Design review of a minibinder against a Flammeovirga T9SS sorting domain

The target was a T9SS type A sorting domain-containing protein from Flammeovirga, possibly a single domain of it.

Target sequence: MLLEKLTLSAPKWELINWKLYPTLVTDITTIFPPNKNDKYLIEIWDLGNLKQFFSEFSEGETILDTSKWVKGTYRIDITFKEQRHSYKVLKTT

The site comprised target residues Tyr21, Gly72, Thr73 and Lys88 through Lys91 in strands, and Pro22, Thr23, Leu24, Lys71, Thr92 and Thr93 in loops. The binder, a helical protein of 68 residues, met it with helices 1 and 2.

Starting binder: PSEDDLEFWKSIFAQAKSDKLFFEVFEMRLREFGLDASPKALKRFRKLSDRQLYDFFLRKMREMIANQ

Folding the sequences together gives this model.
Amino acid sequence: MLLEKLTLSAPKWELINWKLYPTLVTDITTIFPPNKNDKYLIEIWDLGNLKQFFSEFSEGETILDTSKWVKGTYRIDITFKEQRHSYKVLKTT
Amino acid sequence: PSEDDLEFWKSIFAQAKSDKLFFEVFEMRLREFGLDASPKALKRFRKLSDRQLYDFFLRKMREMIANQ
């Protein structure tokens, strides 16, 4: 039961969670996976019409082109290794 | 509406970097929650500052959360 003392050789911020930013979109938004080589499923739902209009696999940083989305609220679901991360996004002009 | 909805919209308003974008977000919020977004209502809202619009948004959201 000895507490192990470890000197961190790498900062803990390098082990960040999934991120999607911005969530107020006009032209683009970007998915930032914690590891650059991870492959994941992206599903996009138009919440105003309760329908999915995008479902594709991607890997690494992914830039989503939102320029042609109809104004409204969307949900973007990221599925990686049976874990799901959901982001609500508002599309403006 | 829920407390999650309130936090989402607060985050969205914080991302609106111009008065034009701020008002557009405000209008979309009116429409999403079934509030009056007619041309006459919008003309009245356009006379308000961003702070006044934000205070209205907060008041209405809190009222809706409390009454559900």

All structures and binding effects here are computed predictions, not experimental findings. Each change was made to the binder and compared with the baseline, the best design up to that point.

In the first trial, the model indicated that Trp9Leu likely diminished binding greatly. Trp9, in helix 1, had rested against the target's Leu90, and with leucine the binder could not be placed with confidence. Leucine is also hydrophobic, so the size of the indole ring probably mattered, for covering Leu90 or supporting the binder's fold.

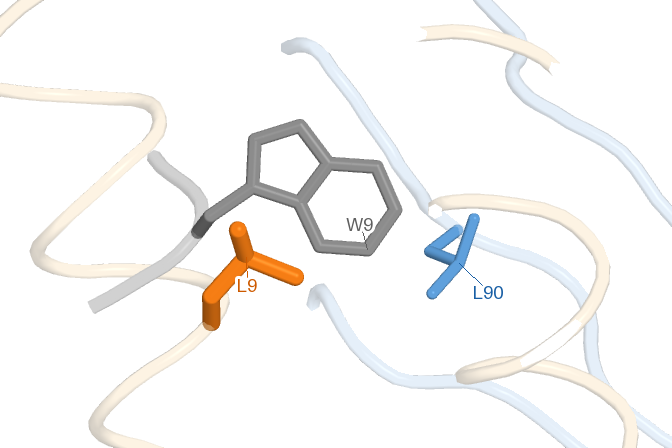
Trp9Leu overlaid on the earlier pose near target Leu90, with the old side chain gray, the new one orange and target residues blue. Each close-up shows one of several predicted models, with close polar atoms joined by dashes; the text goes by what most predictions agree on, which may be fewer bonds.

The predicted call on Phe33Tyr was enhanced binding. Neither residue at this helix 2 position touched the target steadily, so the contacts did not explain the gain. Tyr33 was carried into the baseline.

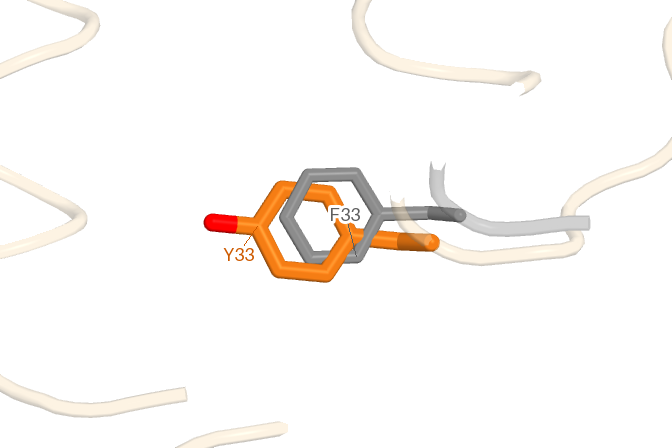
Phe33Tyr, with no target residue close enough to draw.

When Phe8Arg + Glu32Asp was modeled, the complex was strongly destabilized. Phe8 in helix 1 had packed against the target's Lys88 and Val89, and Glu32 in helix 2 had hydrogen-bonded to its Thr73. The variant had no reliable pose. Arginine would bring a positive charge beside a lysine, and aspartate has less reach than glutamate, but the two effects could not be separated.

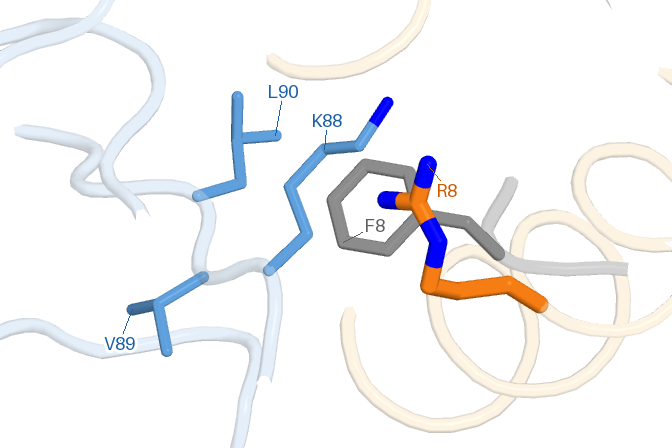
Phe8Arg overlaid on the earlier pose, with target Lys88, Val89 and Leu90.

With Glu24Tyr + Glu32Ser in place, the binder was predicted to fall far short of the baseline. Glu24, in helix 2, had formed a salt bridge with the target's Lys71, lain against Thr92 and hydrogen-bonded to Thr93, including its backbone. Tyrosine lacks that charge, and serine might not reach the target's Thr73 as Glu32 had. No dependable pose emerged, and either change could have been responsible.

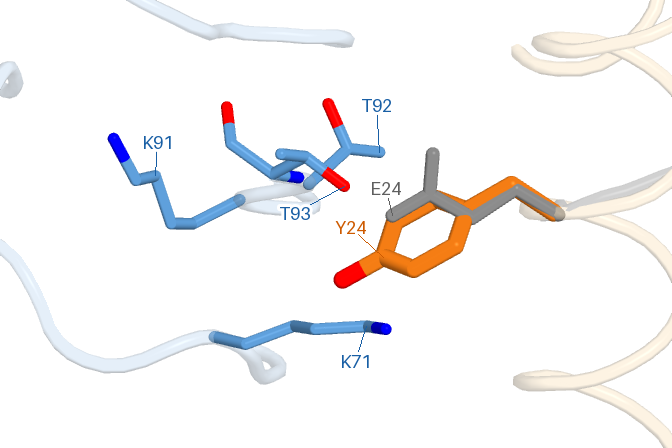
Glu24Tyr overlaid on the earlier pose, with target Lys71, Lys91, Thr92 and Thr93.

According to the model, Phe8His likely weakened binding severely. The phenyl ring had lain on the target's Lys88 and Val89, whereas histidine left the binding mode uncertain. Its smaller, more polar ring was probably a poor partner for the valine and the hydrocarbon stem of the lysine.

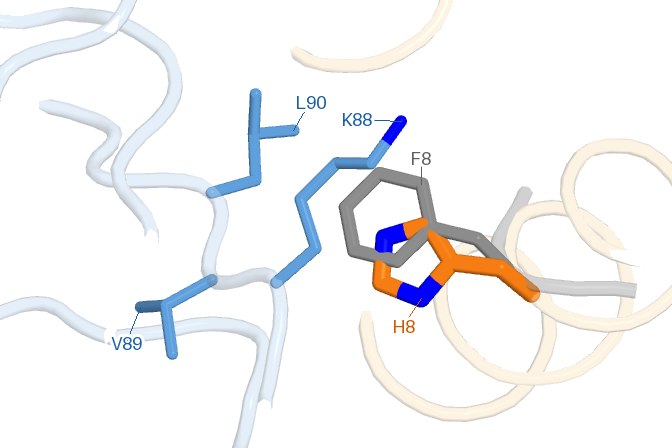
Phe8His overlaid on the earlier pose, with target Lys88, Val89 and Leu90.

For Ala66Ser, the prediction was a large reduction in binding. Ala66, near the end of helix 4, had no steady target contact, yet the variant could not be docked convincingly. Serine favors helices less than alanine does, but the interface offered no explanation.

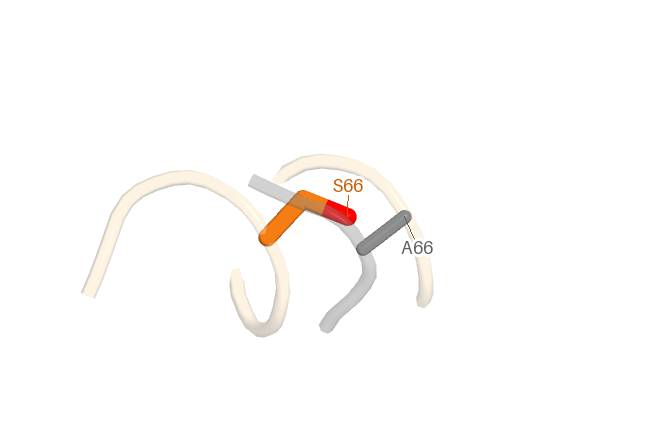
Ala66Ser overlaid on the earlier pose, with no target residue close enough to draw.

Modeling Lys17Pro gave a much less stable complex. Neither residue, in the loop between helices 1 and 2, held a contact with the target. Elsewhere, Glu24 and Glu32 lost their hydrogen bonds to the target's Thr93 and Thr73, and Met28 came off its Thr92. All of these binder residues sit in helix 2, suggesting that proline's restricted backbone altered how that helix was presented.

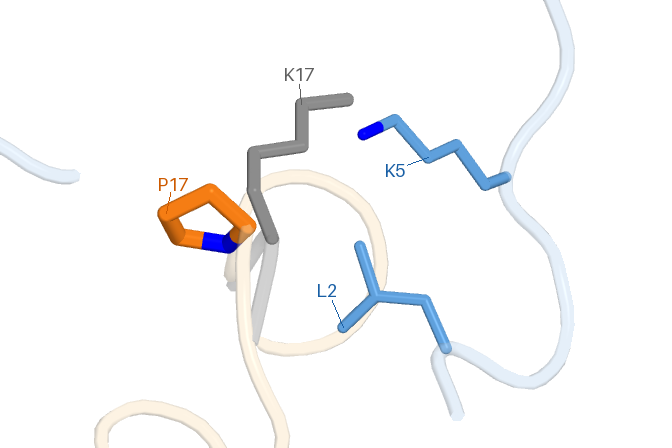
Lys17Pro with the old binder overlaid on the new pose, showing target Leu2 and Lys5.

Carrying Phe8Tyr, the binder appeared in the model to underperform the baseline by a wide margin. Phenylalanine's packing on the target's Lys88 and Val89 gave way to an uncertain pose. Only a hydroxyl had been added, so that group may have been crowded, or buried without a hydrogen-bonding partner.

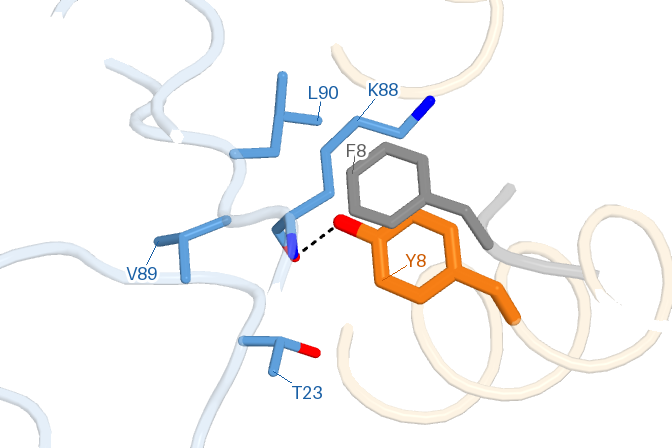
Phe8Tyr, with target Thr23, Lys88, Val89 and Leu90.

The model suggested that Gln15Asp + Glu24Met likely cut binding sharply. Gln15, in helix 1, had packed on the target's Tyr21 and Leu24 and hydrogen-bonded to Thr23 and to the backbone of Thr23 and Leu24. Aspartate is shorter and lacks the amide's donor group, while methionine cannot reproduce Glu24's polar links to the target's Lys71 and Thr93. No trustworthy pose remained, and the loss could not be assigned to one change.

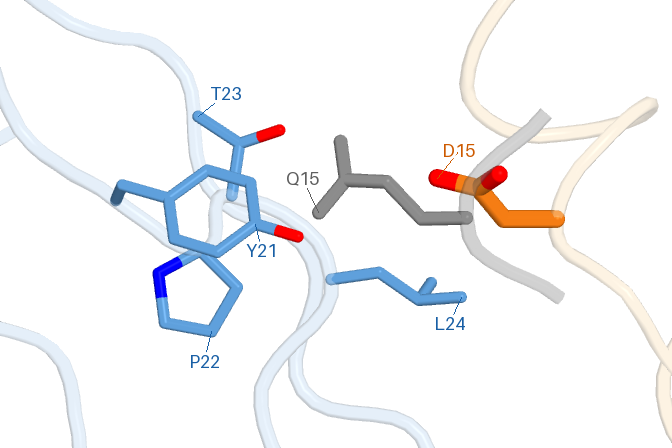
Gln15Asp, with target Tyr21, Pro22, Thr23 and Leu24.

The computed verdict on Glu24Gln was reduced binding. Glutamine only grazed the target's Thr92 and Thr93, without the salt bridge to Lys71 or the hydrogen bonds to Thr93. Since the two side chains are nearly the same shape, the negative charge was probably what had held this edge of the interface.

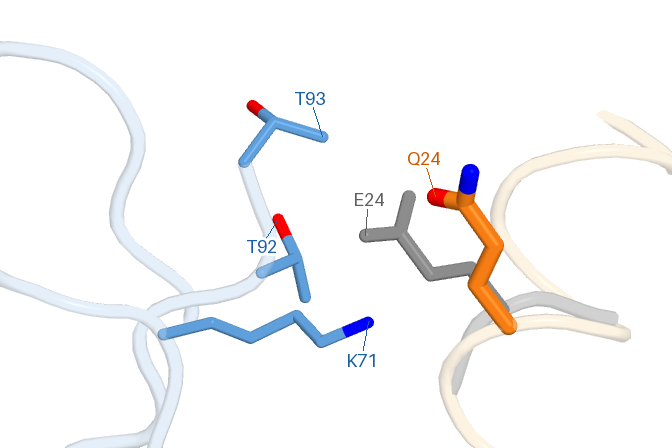
Glu24Gln, with target Lys71, Thr92 and Thr93.

When Phe8Trp was modeled, the complex was stabilized. Tryptophan kept the packing on the target's Lys88 and Val89, extended it to Leu90 and added a hydrogen bond to the Lys88 backbone. The indole seemed to offer both a broad nonpolar face and a well-placed NH, which neither histidine nor tyrosine combines in the same geometry. Although Glu32 lost its hydrogen bond to the target's Thr73, Trp8 joined the baseline.

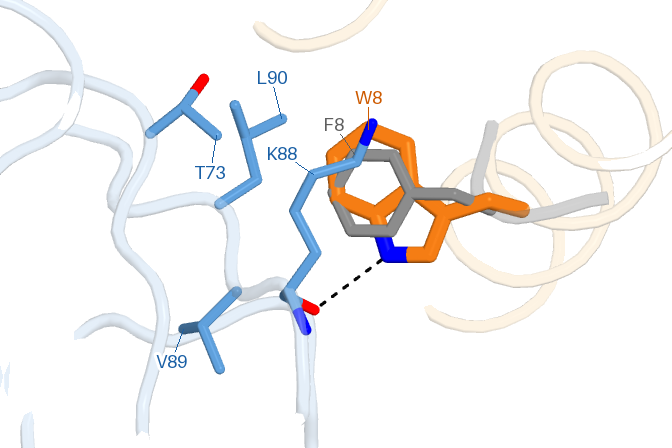
Phe8Trp, with target Thr73, Lys88, Val89 and Leu90.

With Pro39Glu, predicted binding fell far below the baseline. This helix 3 position had no steady target contact before or after, but the binder's pose shifted. Proline may have helped set the start of that helix, though the contacts did not reveal a cause.

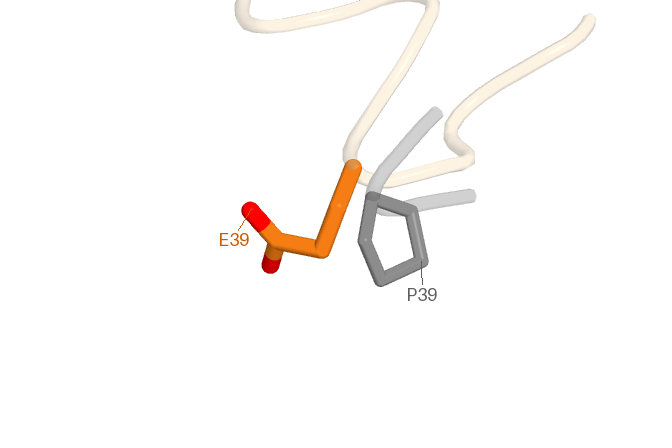
Pro39Glu with the old binder overlaid on the new pose and no target residue close enough to draw.

From what the model showed, Arg29Phe + Gln52Glu likely enhanced binding. Neither position, in helices 2 and 4 respectively, engaged the target steadily in either form. The benefit might have come through the binder's own packing or its lower net charge, and neither change could be credited alone. Both entered the baseline.

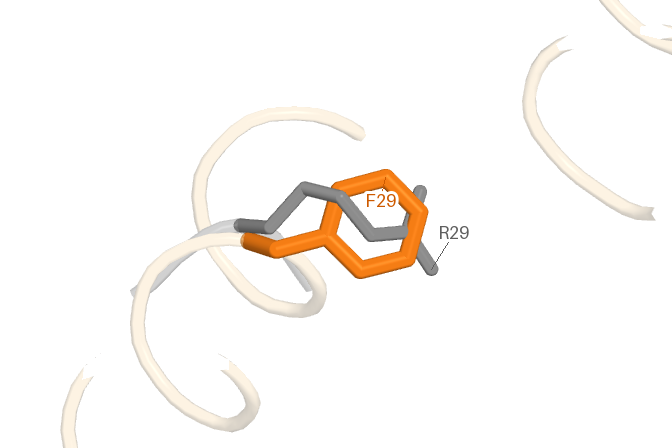
Arg29Phe, with no target residue close enough to draw.

The predicted call on Gln15Tyr was much weaker binding. Tyrosine packed on the target's Pro22 and Leu24, but glutamine's contact with Tyr21 and its hydrogen bonds to Thr23 and Leu24 were gone. This loop apparently needed an amide that could pair with its backbone, and ring packing was no substitute.

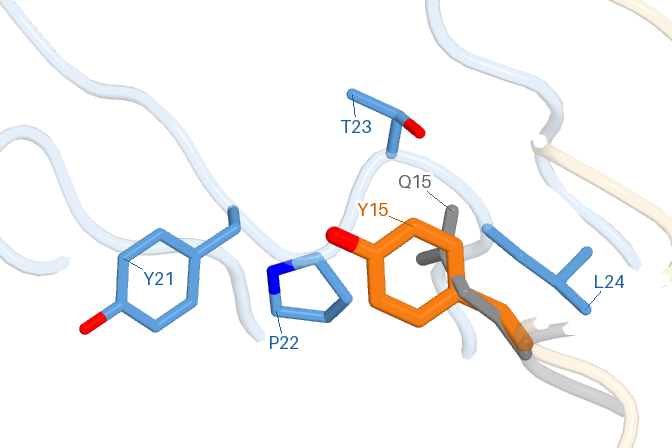
Gln15Tyr, with target Tyr21, Pro22, Thr23 and Leu24.

In the model, Trp8Ile destabilized the complex. Isoleucine touched only the target's Lys88, giving up the backbone hydrogen bond and the packing on Val89 and Leu90. The salt bridge to Lys88 passed from the binder's Asp5 to Glu32. Glu24 gained contact with the target's Thr92 as Met28 lost it, and Ile12 left the target's Thr23. A compact, branched side chain seemed unable to span this stretch of strand.

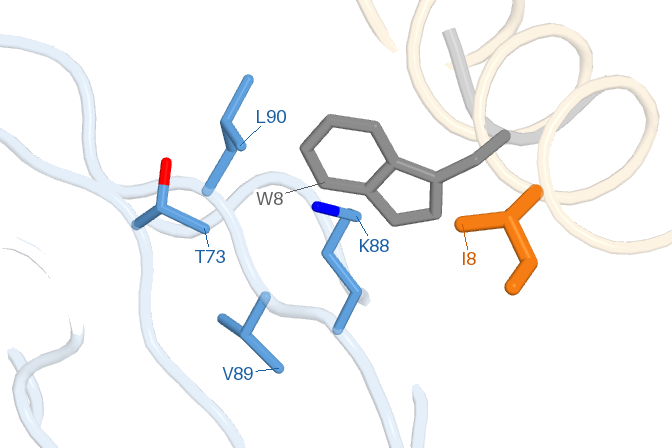
Trp8Ile, with target Thr73, Lys88, Val89 and Leu90.

With Asp5Thr in place, the binder was predicted to roughly match the baseline. Aspartate in helix 1 had formed a salt bridge with the target's Lys88, while threonine made no lasting contact. The bridge evidently contributed little, as is common for ion pairs exposed to water.

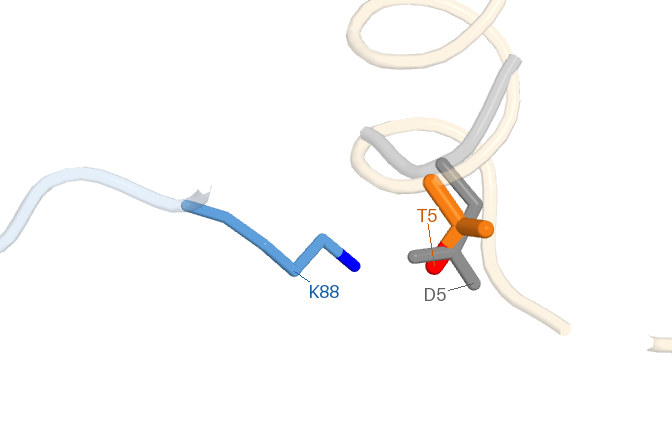
Asp5Thr, with target Lys88.

The model indicated that Glu32Tyr likely had little effect on binding. By now Glu32 only brushed the target's Thr73, and tyrosine packed against it. The added contact brought no clear gain, suggesting a peripheral position, and Glu32 stayed.

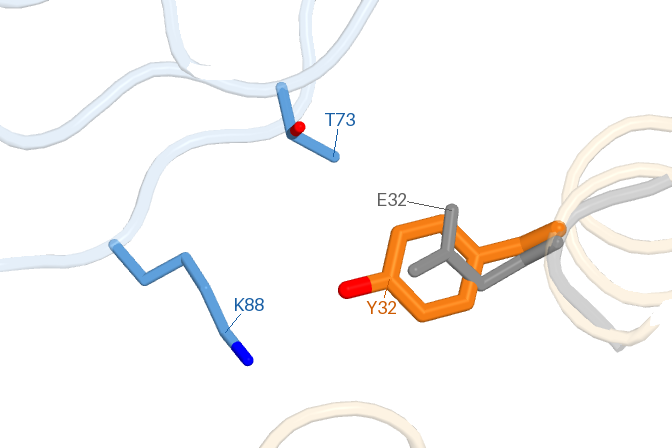
Glu32Tyr, with target Thr73 and Lys88.

For Leu21Ile, the prediction was essentially unchanged binding. The binder's Leu21, in helix 2, had packed on the target's Leu24 and Thr92, whereas isoleucine made only glancing contact with Leu24. A close fit seemed unnecessary here, at least between these similar hydrophobic residues. Leucine was retained.

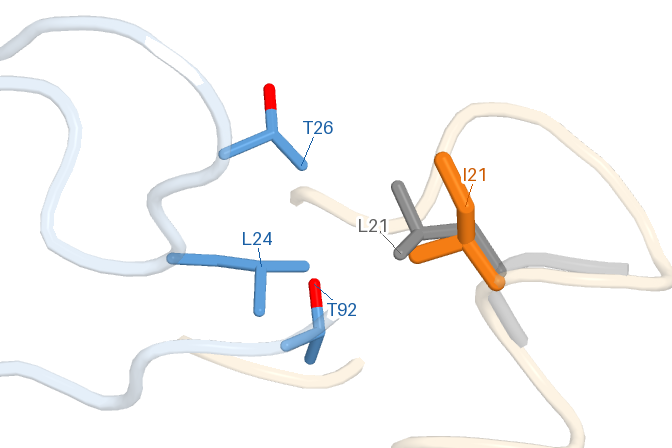
Leu21Ile, with target Leu24, Thr26 and Thr92.

When Asp5Gln + Val25Thr was modeled, the complex was greatly destabilized. Gln5 lost the salt bridge to the target's Lys88. Val25, in helix 2, had packed on the target's Leu24 and Leu90, but threonine only skimmed those and Thr92, and the binder's Leu21 also came off Leu24. Because Asp5Thr had given up the same bridge harmlessly, a hydroxyl between the target's leucines was the likelier cause, although Val25Thr was never tried alone.

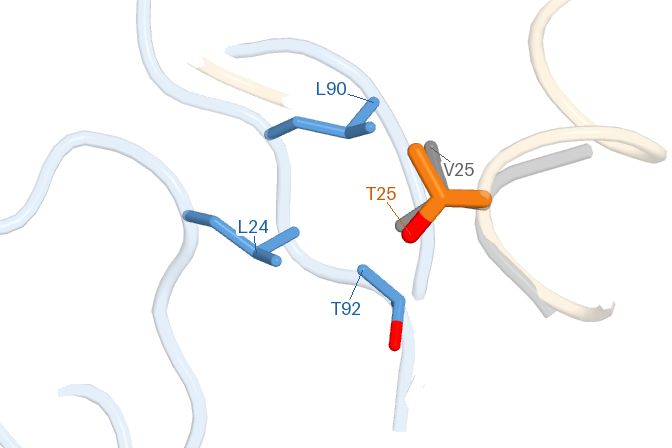
Val25Thr, with target Leu24, Leu90 and Thr92.

The best design overall carried Phe8Trp + Arg29Phe + Phe33Tyr + Gln52Glu. It was predicted to bind far better than the starting design, with a confidently modeled interface.

Final binder: PSEDDLEWWKSIFAQAKSDKLFFEVFEMFLREYGLDASPKALKRFRKLSDRELYDFFLRKMREMIANQ

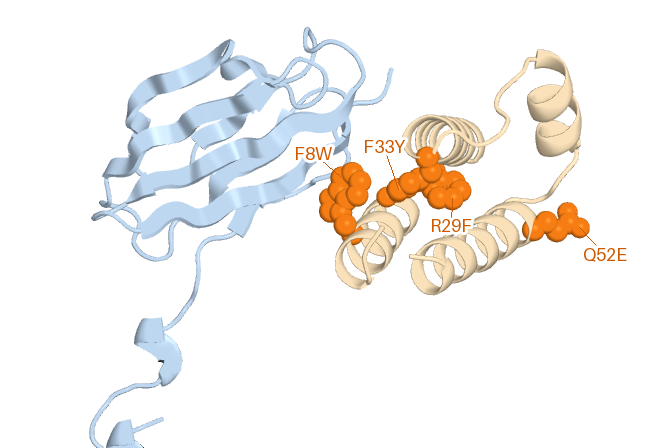
The final complex, with the target pale blue, the binder pale orange and side chains that differ from the start as orange spheres.

The predictions favored a binder that covers the target's Leu24 and Leu90 with nonpolar side chains. Trp8, Trp9, Ile12, Leu21, Val25 and Met28 supplied that cover, with Met28 also reaching the target's Lys71, Gly72 and Thr92. Ile12 and Met28 were never varied. Position 8 did best with tryptophan, which both packed along the target's strand and hydrogen-bonded to it. Phenylalanine was serviceable, while isoleucine and especially histidine and tyrosine fared poorly. Position 9 favored tryptophan over leucine, and position 25 is probably best kept nonpolar.

Among the polar residues, the predictions favored Gln15 for its hydrogen bonds to the target's Thr23 and Leu24. They also preferred glutamate to glutamine at binder position 24, near the target's Lys71, although Glu24 was not among the final design's steady contacts. Positions 5, 21 and 32 tolerated threonine, isoleucine and tyrosine respectively. Away from the interface, the model favored Tyr33 and the pair Phe29 and Glu52, and it argued against proline at 17, glutamate at 39 and serine at 66, so a lack of target contact did not make a position safe to change.